# Mutating an antibody Fv against ribosomal protein bL17

The target was large ribosomal subunit protein bL17: MRHKHGYRKLGRTSSHRAALLKNMAIAVIKYEKIETTLPKAKELRGYVEKLITKAGVGGDHAHKTVFAALQDKECTKKLVNEIAPKYVERNGGYTRIIKTRIRKGDAAPMAFLELV

The starting Fv, numbered sequentially along each chain, was: VH: EVQLVQSGAEVKKPGESLKISCKGSGYSLTFYWVGWVRQMPGKGLEWMGMIHMSRSIIRYSPSFQGQVTISADKSITTAYLQWSSLKASDTAMYYCARGFTYDFYNKEVPWGQGTLVTVSS VL: DIVMTQTPLSSPVTLGQPASISCRSSQSVESFIGMNYLSWLQQRPGQPPRLLIYKASNRASGVPDRFSGSGAGTDFTLKISRVEAEDVGVYYCMQSLDEPFTFGGGTKVEIK

The predicted pose of the binder on its target:
């Protein structure tokens, strides 16, 4: 009889994917614009916009929560002090995706994800 | 321009209920915390609590937890402060303020004009 | 609770002269990322409070540059470089690092 095993392997795959998403989010916060594949840009948009919303709630607890996600104190400072204040009177819509080109080699559709 | 308008002055007896209001112009309150501040006659300011109008997150000062109810009606962009049973010690001026929270990202913090509540036998 | 202590309680000032108000907190109001969650409010006679200074040193919209804030951690100062008649009122410091948010007892500024 076969039983499901290997959730720990999926957890490591999820950790690797979470680390990549975190690093891309840091780049968006630092440079305010990043080029990536269109599917990744869509996933990254959701992630970044949740962080901006959380930073905008305010208070030490909200900022610690954002820091726990980014694990980068200077990036967290920029998000809290510079980025989130720009969007106080918005409910989402802090970023946009601009389709750019087809990447040679794998024909991947590319896009910018940028802060509005 | 954003303006907060509070309900008018109230004269009440101990044991009566009361609900006072704080209204802003449309979307200007929707994305903000609204804080409530008490000022007893001749005294300083006390933070009572706050509500986030769109997220319906409510925070109370421990001194006021269970003593008042903070609420909102999002459809008319109005925040409320409510007592189920007033005491003479509730006699005070009550202010609301937009953006009165941890971080004043928006450098504007408009206040209501205040609601004087008098509770006496 | 973080206790906020203001001095002086009363500050009679000659018109055109400076005023200085001190605020001390019972524990640091600086967040782990280095932001000081300290504000100054002005309440003119018969009026609601008005935000003057946030994050220790930033002037709110419409606040004249004769008002300035300084300090960090537990010690903060509000200065009025040249007191005008319209500056009469009570000034409060407030911390918003931790709930409950707490105010100083107030400092009355008046013209002598």
């Amino acid at each position: 009889m076969r039983h499901k095993h290997g959730y720990r392997k999926l957890g490591r795959t999820s950790s690797h994917r979470a680390a990549l998403l975190k690093n891309m989010a840091i780049a968006v916060i630092k440079y305010e614009k990043i080029e990536t594949t269109l599917p990744k840009a869509k996933e990254l948009r959701g992630y970044v916009e949740k962080l901006i919303t959380k930073a905008g709630v305010g208070g030490d607890h909200a900022h610690k929560t954002v820091f726990a996600a980014l694990q980068d104190k200077e990036c967290t400072k920029k998000l809290v002090n510079e980025i989130a204040p720009k969007y106080v009177e918005r409910n989402g819509g802090y970023t946009r995706i601009i389709k750019t080109r087809i990447r040679k080699g794998d024909a991947a559709p590319m896009a910018f994800l940028e802060l509005v | 321009e954003v303006q907060l308008v509070q309900s008018g002055a109230e004269v009440k007896k101990p044991g009566e209920s009361l609900k006072i209001s704080c209204k802003g112009s449309g979307y200007s309150l929707t994305f903000y915390w609204v804080g409530w501040v008490r000022q007893m006659p001749g005294k300083g300011l006390e933070w009572m609590g706050m509500i986030h109008m769109s997220r319906s997150i409510i925070r109370y000062s421990p001194s006021f937890q269970g003593q008042v109810t903070i609420s909102a009606d999002k459809s008319i962009t109005t925040a409320y402060l409510q007592w189920s049973s007033l005491k003479a010690s509730d006699t005070a001026m009550y202010y609301c303020a937009r953006g009165f929270t941890y971080d004043f990202y928006n450098k504007e913090v408009p206040w209501g004009q205040g609601t004087l509540v008098t509770v006496s036998s | 609770d973080i206790v906020m202590t203001q001095t002086p309680l009363s500050s009679p000032v000659t018109l055109g002269q400076p005023a200085s108000i001190s605020c001390r907190s019972s524990q640091s109001v600086e967040s782990f990322i280095g932001m000081n969650y300290l504000s100054w409010l002005q309440q003119r006679p018969g009026q609601p409070p008005r935000l003057l200074i946030y994050k220790a040193s930033n002037r709110a919209s419409g606040v004249p540059d004769r008002f300035s804030g300084s300090g960090a951690g537990t010690d903060f100062t509000l200065k009025i470089s040249r007191v005008e008649a319209e500056d009469v009122g009570v000034y409060y410091c407030m911390q918003s690092l931790d709930e409950p948010f707490t105010f100083g007892g107030g400092t009355k500024v008046e013209i002598k």

All structures and effects on binding were computed, not measured, and each outcome reflected a prediction model's judgment of the interface.

## Heavy D103N + light M35E

Heavy D103 only grazed target G58, H63 and V80, while light M35 rested against H63 and V80. With both mutations, the binder was predicted to hold the target less firmly, so the starting Fv remained the working design.

The variant could not be placed reliably on the target. A charge beside nonpolar target V80 may have been costly, but neither mutation was tested alone.

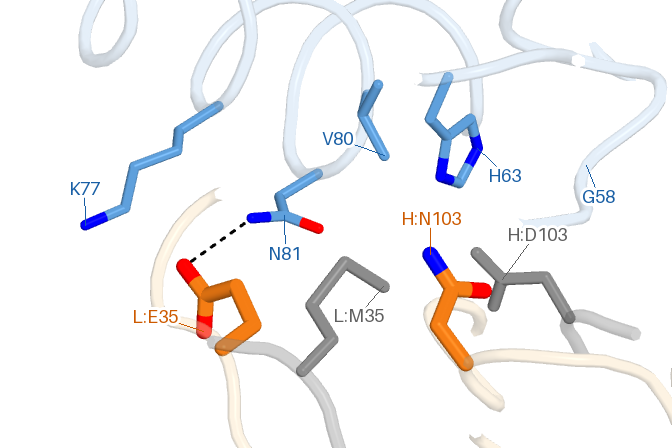
Light M35E + heavy D103N near target H63 and V80, with old side chains gray, new ones orange and target residues blue. Each close-up shows one of several predicted models, with close polar atoms joined by dashes; the text goes by what most predictions agree on, which may be fewer bonds.

## Heavy Y32F + R55N + D103Y + light Y37L

Heavy Y32 touched target V88 and hydrogen-bonded to E89, and light Y37 hydrogen-bonded to target H63. Heavy R55 and D103 made only glancing contacts. Predicted binding came out far weaker than for the working design, which was kept.

No trustworthy structure emerged. Removing both tyrosine hydroxyls could have cost hydrogen bonds, though any of the four mutations might have contributed.

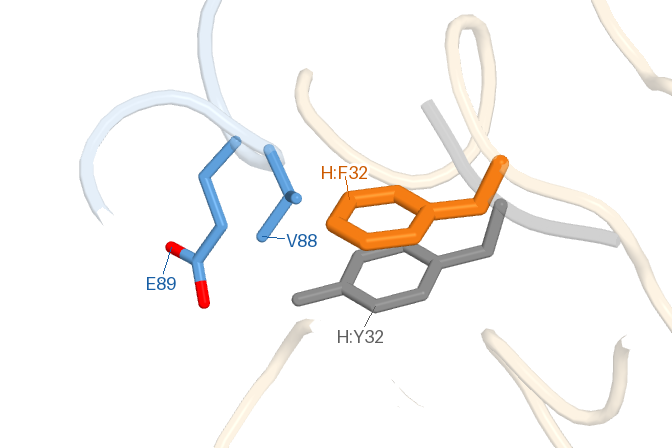
Heavy Y32F beside target V88 and E89.

## Heavy W33T

Heavy W33 hydrogen-bonded to the backbone of target V57. Introducing threonine gave looser predicted binding, and the mutation was dropped.

The new contacts were uncertain, but threonine was probably too short to reach a backbone that tryptophan could reach with its ring NH.

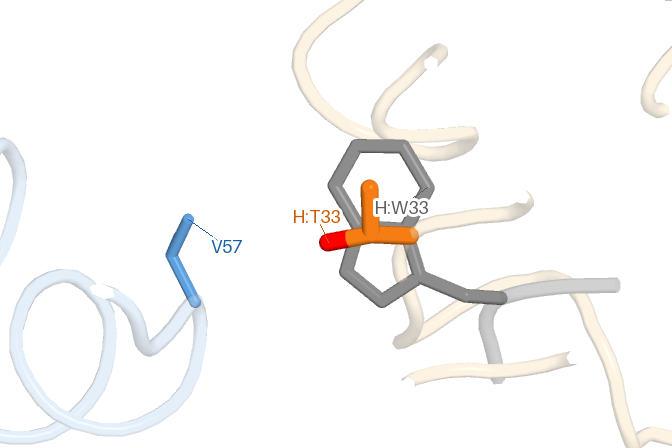
Heavy W33T beside target V57.

## Light F32W + Y37Q

Light F32 lay against target H63, K64 and F67, with a backbone hydrogen bond to K73, while light Y37 bonded to target H63. This variant was a weaker predicted binder than the working design and was set aside.

Its position on the target was unresolved. Tryptophan may have crowded the site, or glutamine may have been a poor substitute for an aromatic ring.

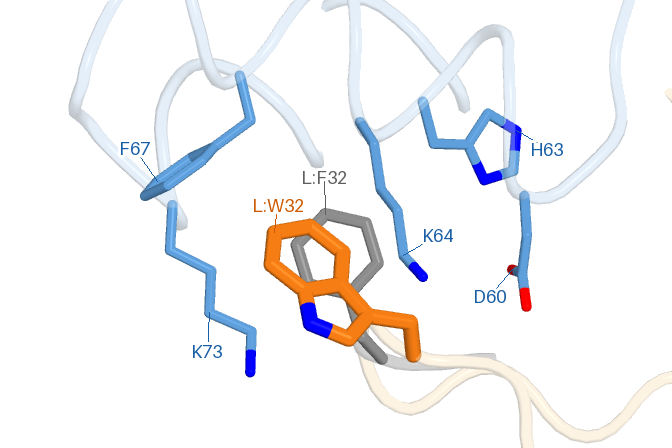
Light F32W among target H63, K64, F67 and K73.

## Heavy F31N + T101N

Heavy F31 leaned on target loop residues E89, R90 and N91, whereas heavy T101 had no consistent partner. With the two asparagines, the modelled binder held the target more firmly and became the working design.

Heavy N31 hydrogen-bonded to target N91 and the backbone of V88 and R90, and heavy N101 met target G58. Heavy W33 gained packing against target V57, while light M35 eased away from target V80. An amide can both donate and accept hydrogen bonds, which plausibly suited the polar loop better than phenylalanine did, although the gain belonged to the pair.

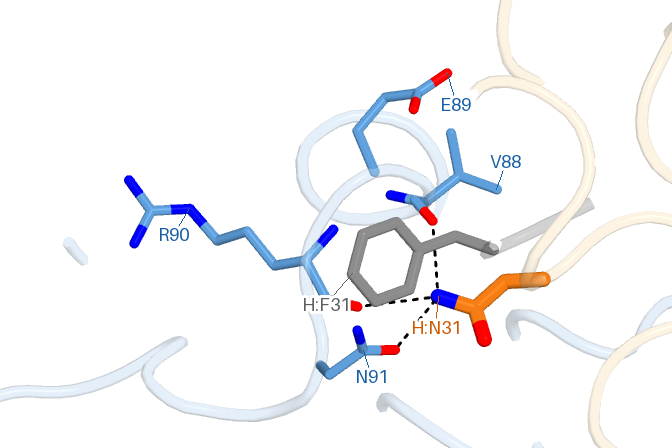
Heavy F31N beside target V88, E89, R90 and N91.

## Light S31R + Y37S

Light S31 brushed target D60, and light Y37 bonded to target H63. Computed binding came out far weaker, leaving the working design unchanged.

There was no dependable structure to interpret. Arginine might have seemed a natural partner for target D60, but its bulk or the missing tyrosine ring may have outweighed any attraction.

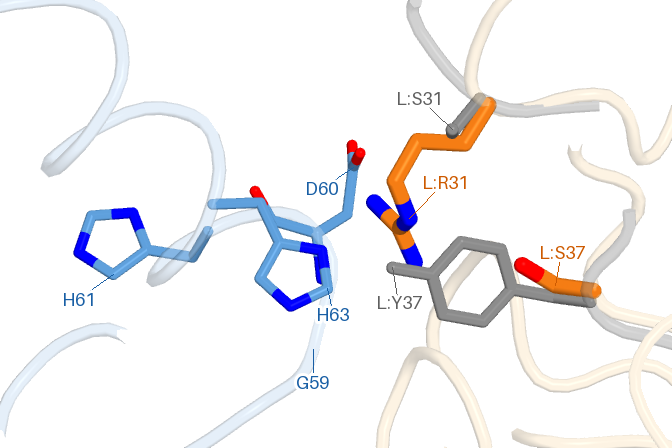
Light S31R + Y37S near target D60 and H63, with the variant laid onto the earlier design's pose.

## Heavy Y27P + light I33Q

Heavy Y27 scarcely reached target E89, while light I33 packed against target K73 and K77. These mutations gave much looser predicted binding, and neither was kept.

The complex could not be modelled with confidence. Proline may have distorted the heavy-chain loop, or polar glutamine may have fitted poorly against the lysines' hydrocarbon stems.

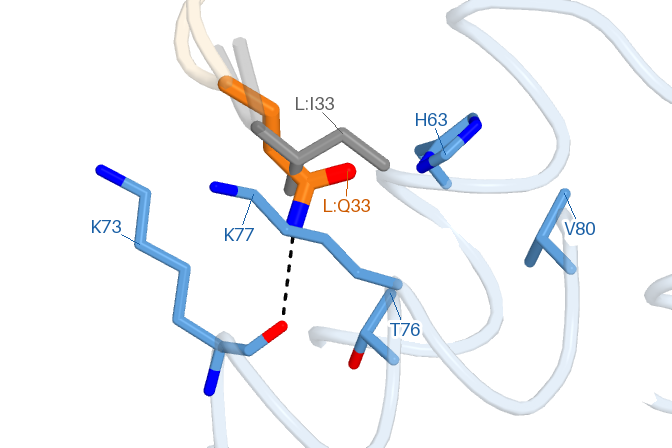
Light I33Q near target K73, T76 and K77.

## Light I33L

Light I33 still lay against target K73 and K77. The leucine variant was predicted to be a stronger binder than the working design and replaced it.

Light L33 contacted target H63, T76 and K77, while light M35 lost its packing against H63. Leucine branches farther from the backbone than isoleucine, so shape probably improved the fit while the chemistry stayed nonpolar.

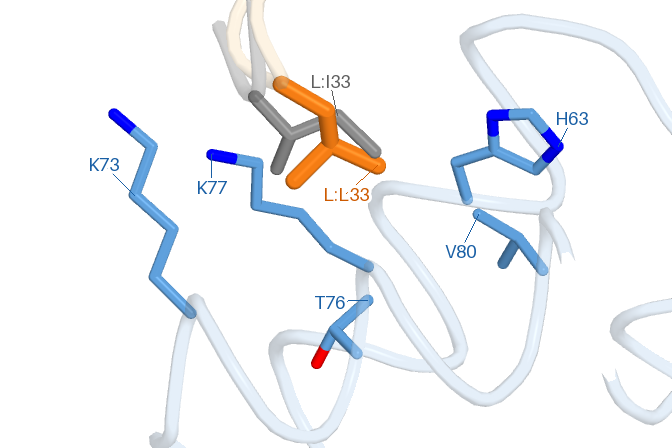
Light I33L among target H63, K73, T76 and K77.

## Light M35Q

Light M35 now only skimmed target H63, V80 and N81. With glutamine there, the binder was predicted to hold the target less firmly, so methionine stayed.

Light Q35 hydrogen-bonded to target N81, and light F32 gained a backbone hydrogen bond to target D60. However, packing was lost between light F32 and target H63, and between heavy W33 and target V57. The new bonds apparently did not repay that loss, perhaps because polar groups must give up water to pair.

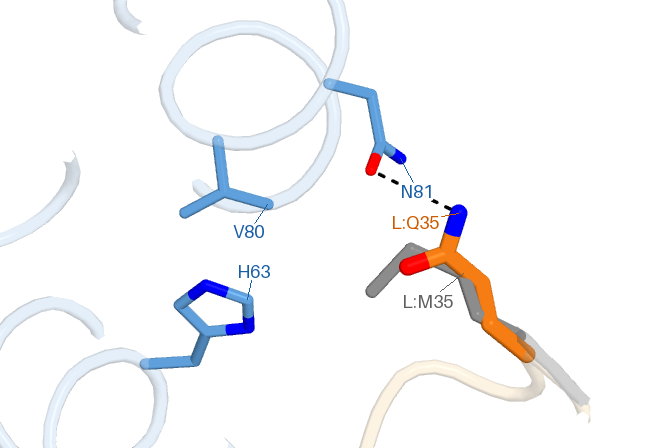
Light M35Q near target H63, V80 and N81.

## Heavy M53Q

Heavy M53 made no lasting contact with the target. With glutamine, predicted binding came out stronger, and the mutation joined the working design.

Heavy Q53 had no steady partner either, so direct contacts did not explain the gain. Nearby, heavy R55 bonded to the backbone of target T53 and heavy I57 met target V57, while heavy N31 lost its bonds to the target backbone. The mutation may have acted by repositioning its own loop.

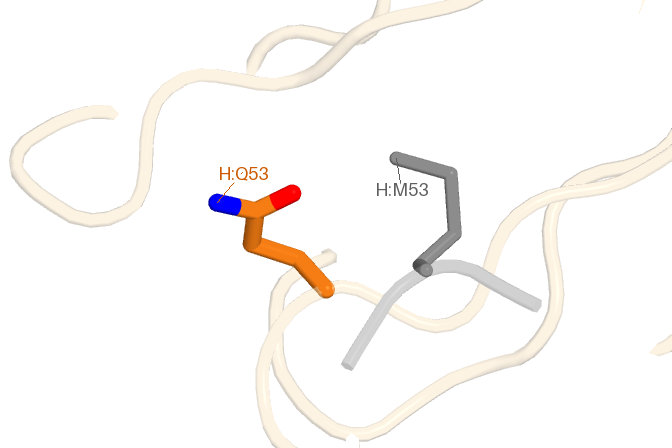
Heavy M53Q, with no target residue close enough to be drawn.

## Heavy Y32F + R55L + I57V + light Y37V

Heavy Y32 hydrogen-bonded to target E89, heavy R55 to the backbone of target T53 and G56, and light Y37 to target H63. Heavy I57 touched target V57. Introducing all four mutations gave far looser computed binding, and they were discarded.

Heavy F32 lay against target V88 and E89 without the hydrogen bond, heavy L55 met target V57, and neither new valine kept steady contact. Heavy Y105 also lost bonds to target H63 and V80. Together these losses seemingly outweighed gains such as a salt bridge from heavy R98 to target E89.

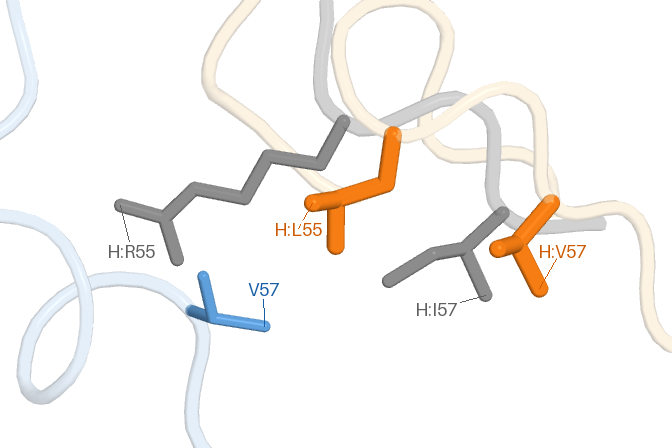
Heavy R55L + I57V near target V57, with the old binder laid onto the new pose.

## Heavy Y105N

Heavy Y105 spanned target G56, V80, P85 and V88, hydrogen-bonding to H63 and the V80 backbone. The asparagine variant was a weaker predicted binder than the working design, so tyrosine was retained.

Heavy N105 kept the backbone bond and touched target P85, but lost the remaining contacts. It was probably too small to cover this largely nonpolar patch.

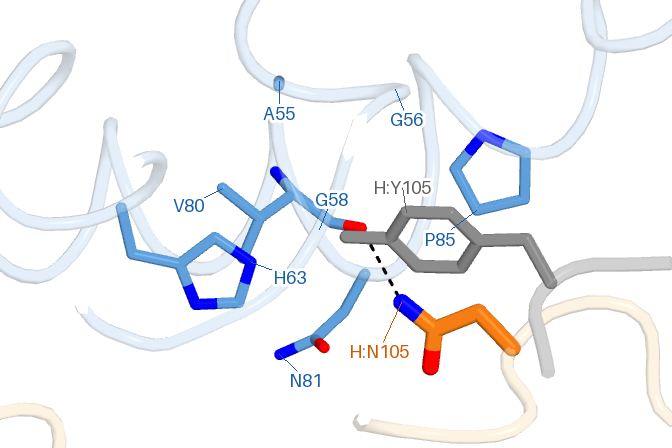
Heavy Y105N among target G56, H63, V80 and P85.

## Heavy R55Q + light S31N + M35F + Y37F

Heavy R55 bonded to the backbone of target T53 and G56. Light S31 grazed target D60, light M35 grazed target H63, V80 and N81, and light Y37 bonded to H63. With these mutations, the modelled binder held the target more firmly, and all four were carried forward.

Heavy Q55 touched target V57, and light N31 hydrogen-bonded to target D60 and H63. Light F35 covered target H63, K77, V80 and N81, and light F37 lay against target G59 and H63. Fuller packing around that histidine plausibly helped, and the ring at light 37 seemed more important than its hydroxyl, but no single mutation could be credited.

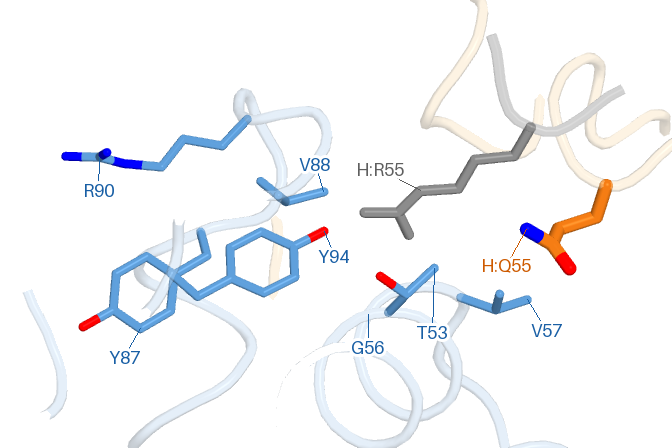
Heavy R55Q near target T53, G56 and V57.

## Heavy Y32D + N101T + F104Y + light F37R

Heavy Y32 engaged target V88 and E89, heavy N101 bonded to the backbone of target V57 and G58, and heavy F104 touched target G56, G58 and P85. Light F37 rested on target G59 and H63. Predicted binding came out far weaker than for the working design, which stood.

Heavy D32 lost contact, perhaps repelled by target E89. Heavy T101 touched target G58 and G59 without the former backbone bonds, while heavy Y104 bonded to the backbone of target A55. Light R37 formed a salt bridge with target D60 and a hydrogen bond to H63, but these apparently did not compensate for the losses.

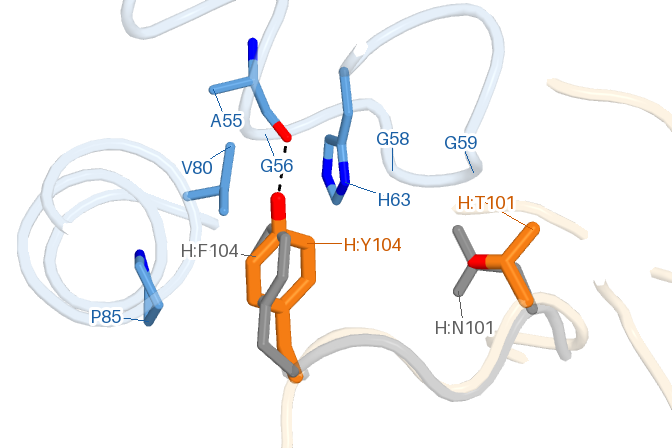
Heavy F104Y + N101T near target A55, G56, G58, G59 and P85.

## The final design

The best design carried heavy F31N + M53Q + R55Q + T101N and light S31N + I33L + M35F + Y37F. It was predicted to bind far more strongly than the starting Fv, with a confidently modelled interface.

Its sequence was: VH: EVQLVQSGAEVKKPGESLKISCKGSGYSLTNYWVGWVRQMPGKGLEWMGMIHQSQSIIRYSPSFQGQVTISADKSITTAYLQWSSLKASDTAMYYCARGFNYDFYNKEVPWGQGTLVTVSS VL: DIVMTQTPLSSPVTLGQPASISCRSSQSVENFLGFNFLSWLQQRPGQPPRLLIYKASNRASGVPDRFSGSGAGTDFTLKISRVEAEDVGVYYCMQSLDEPFTFGGGTKVEIK

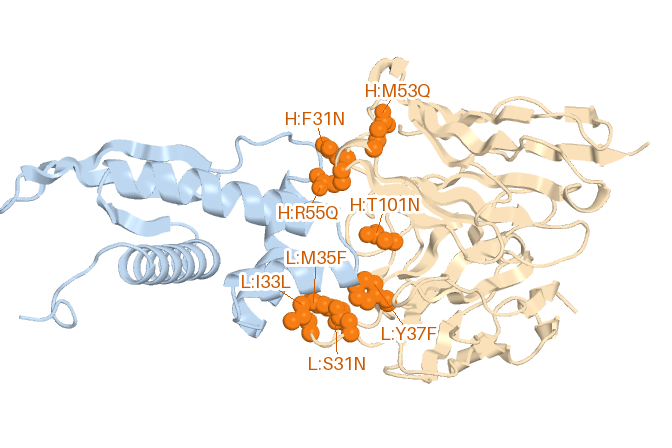
The final complex, with the target pale blue, the binder pale orange and side chains that differ from the start as orange spheres.

## What this target wanted

Around target H63 and the helical stretch from K73 to N81, the predictions favored nonpolar packing: leucine at light 33 and phenylalanines at light 32, 35 and 37, with light N31 bonding to target D60 and H63. Along target G56 to G59, they favored backbone hydrogen bonds from heavy N101 and the large aromatics heavy W33 and Y105. At target V88 to N91, the preferred design offered polar partners in heavy N31, Y32 and R98. Glutamine was also favored at heavy 53, despite making no steady contact.

The predictions argued against shrinking heavy W33 or Y105, and against glutamine at light 35. Every variant that removed the ring at light 37, replaced heavy Y32 or made light 33 polar also fared worse, although those changes always came with others. An added hydrogen bond or salt bridge did not reliably make up for lost packing.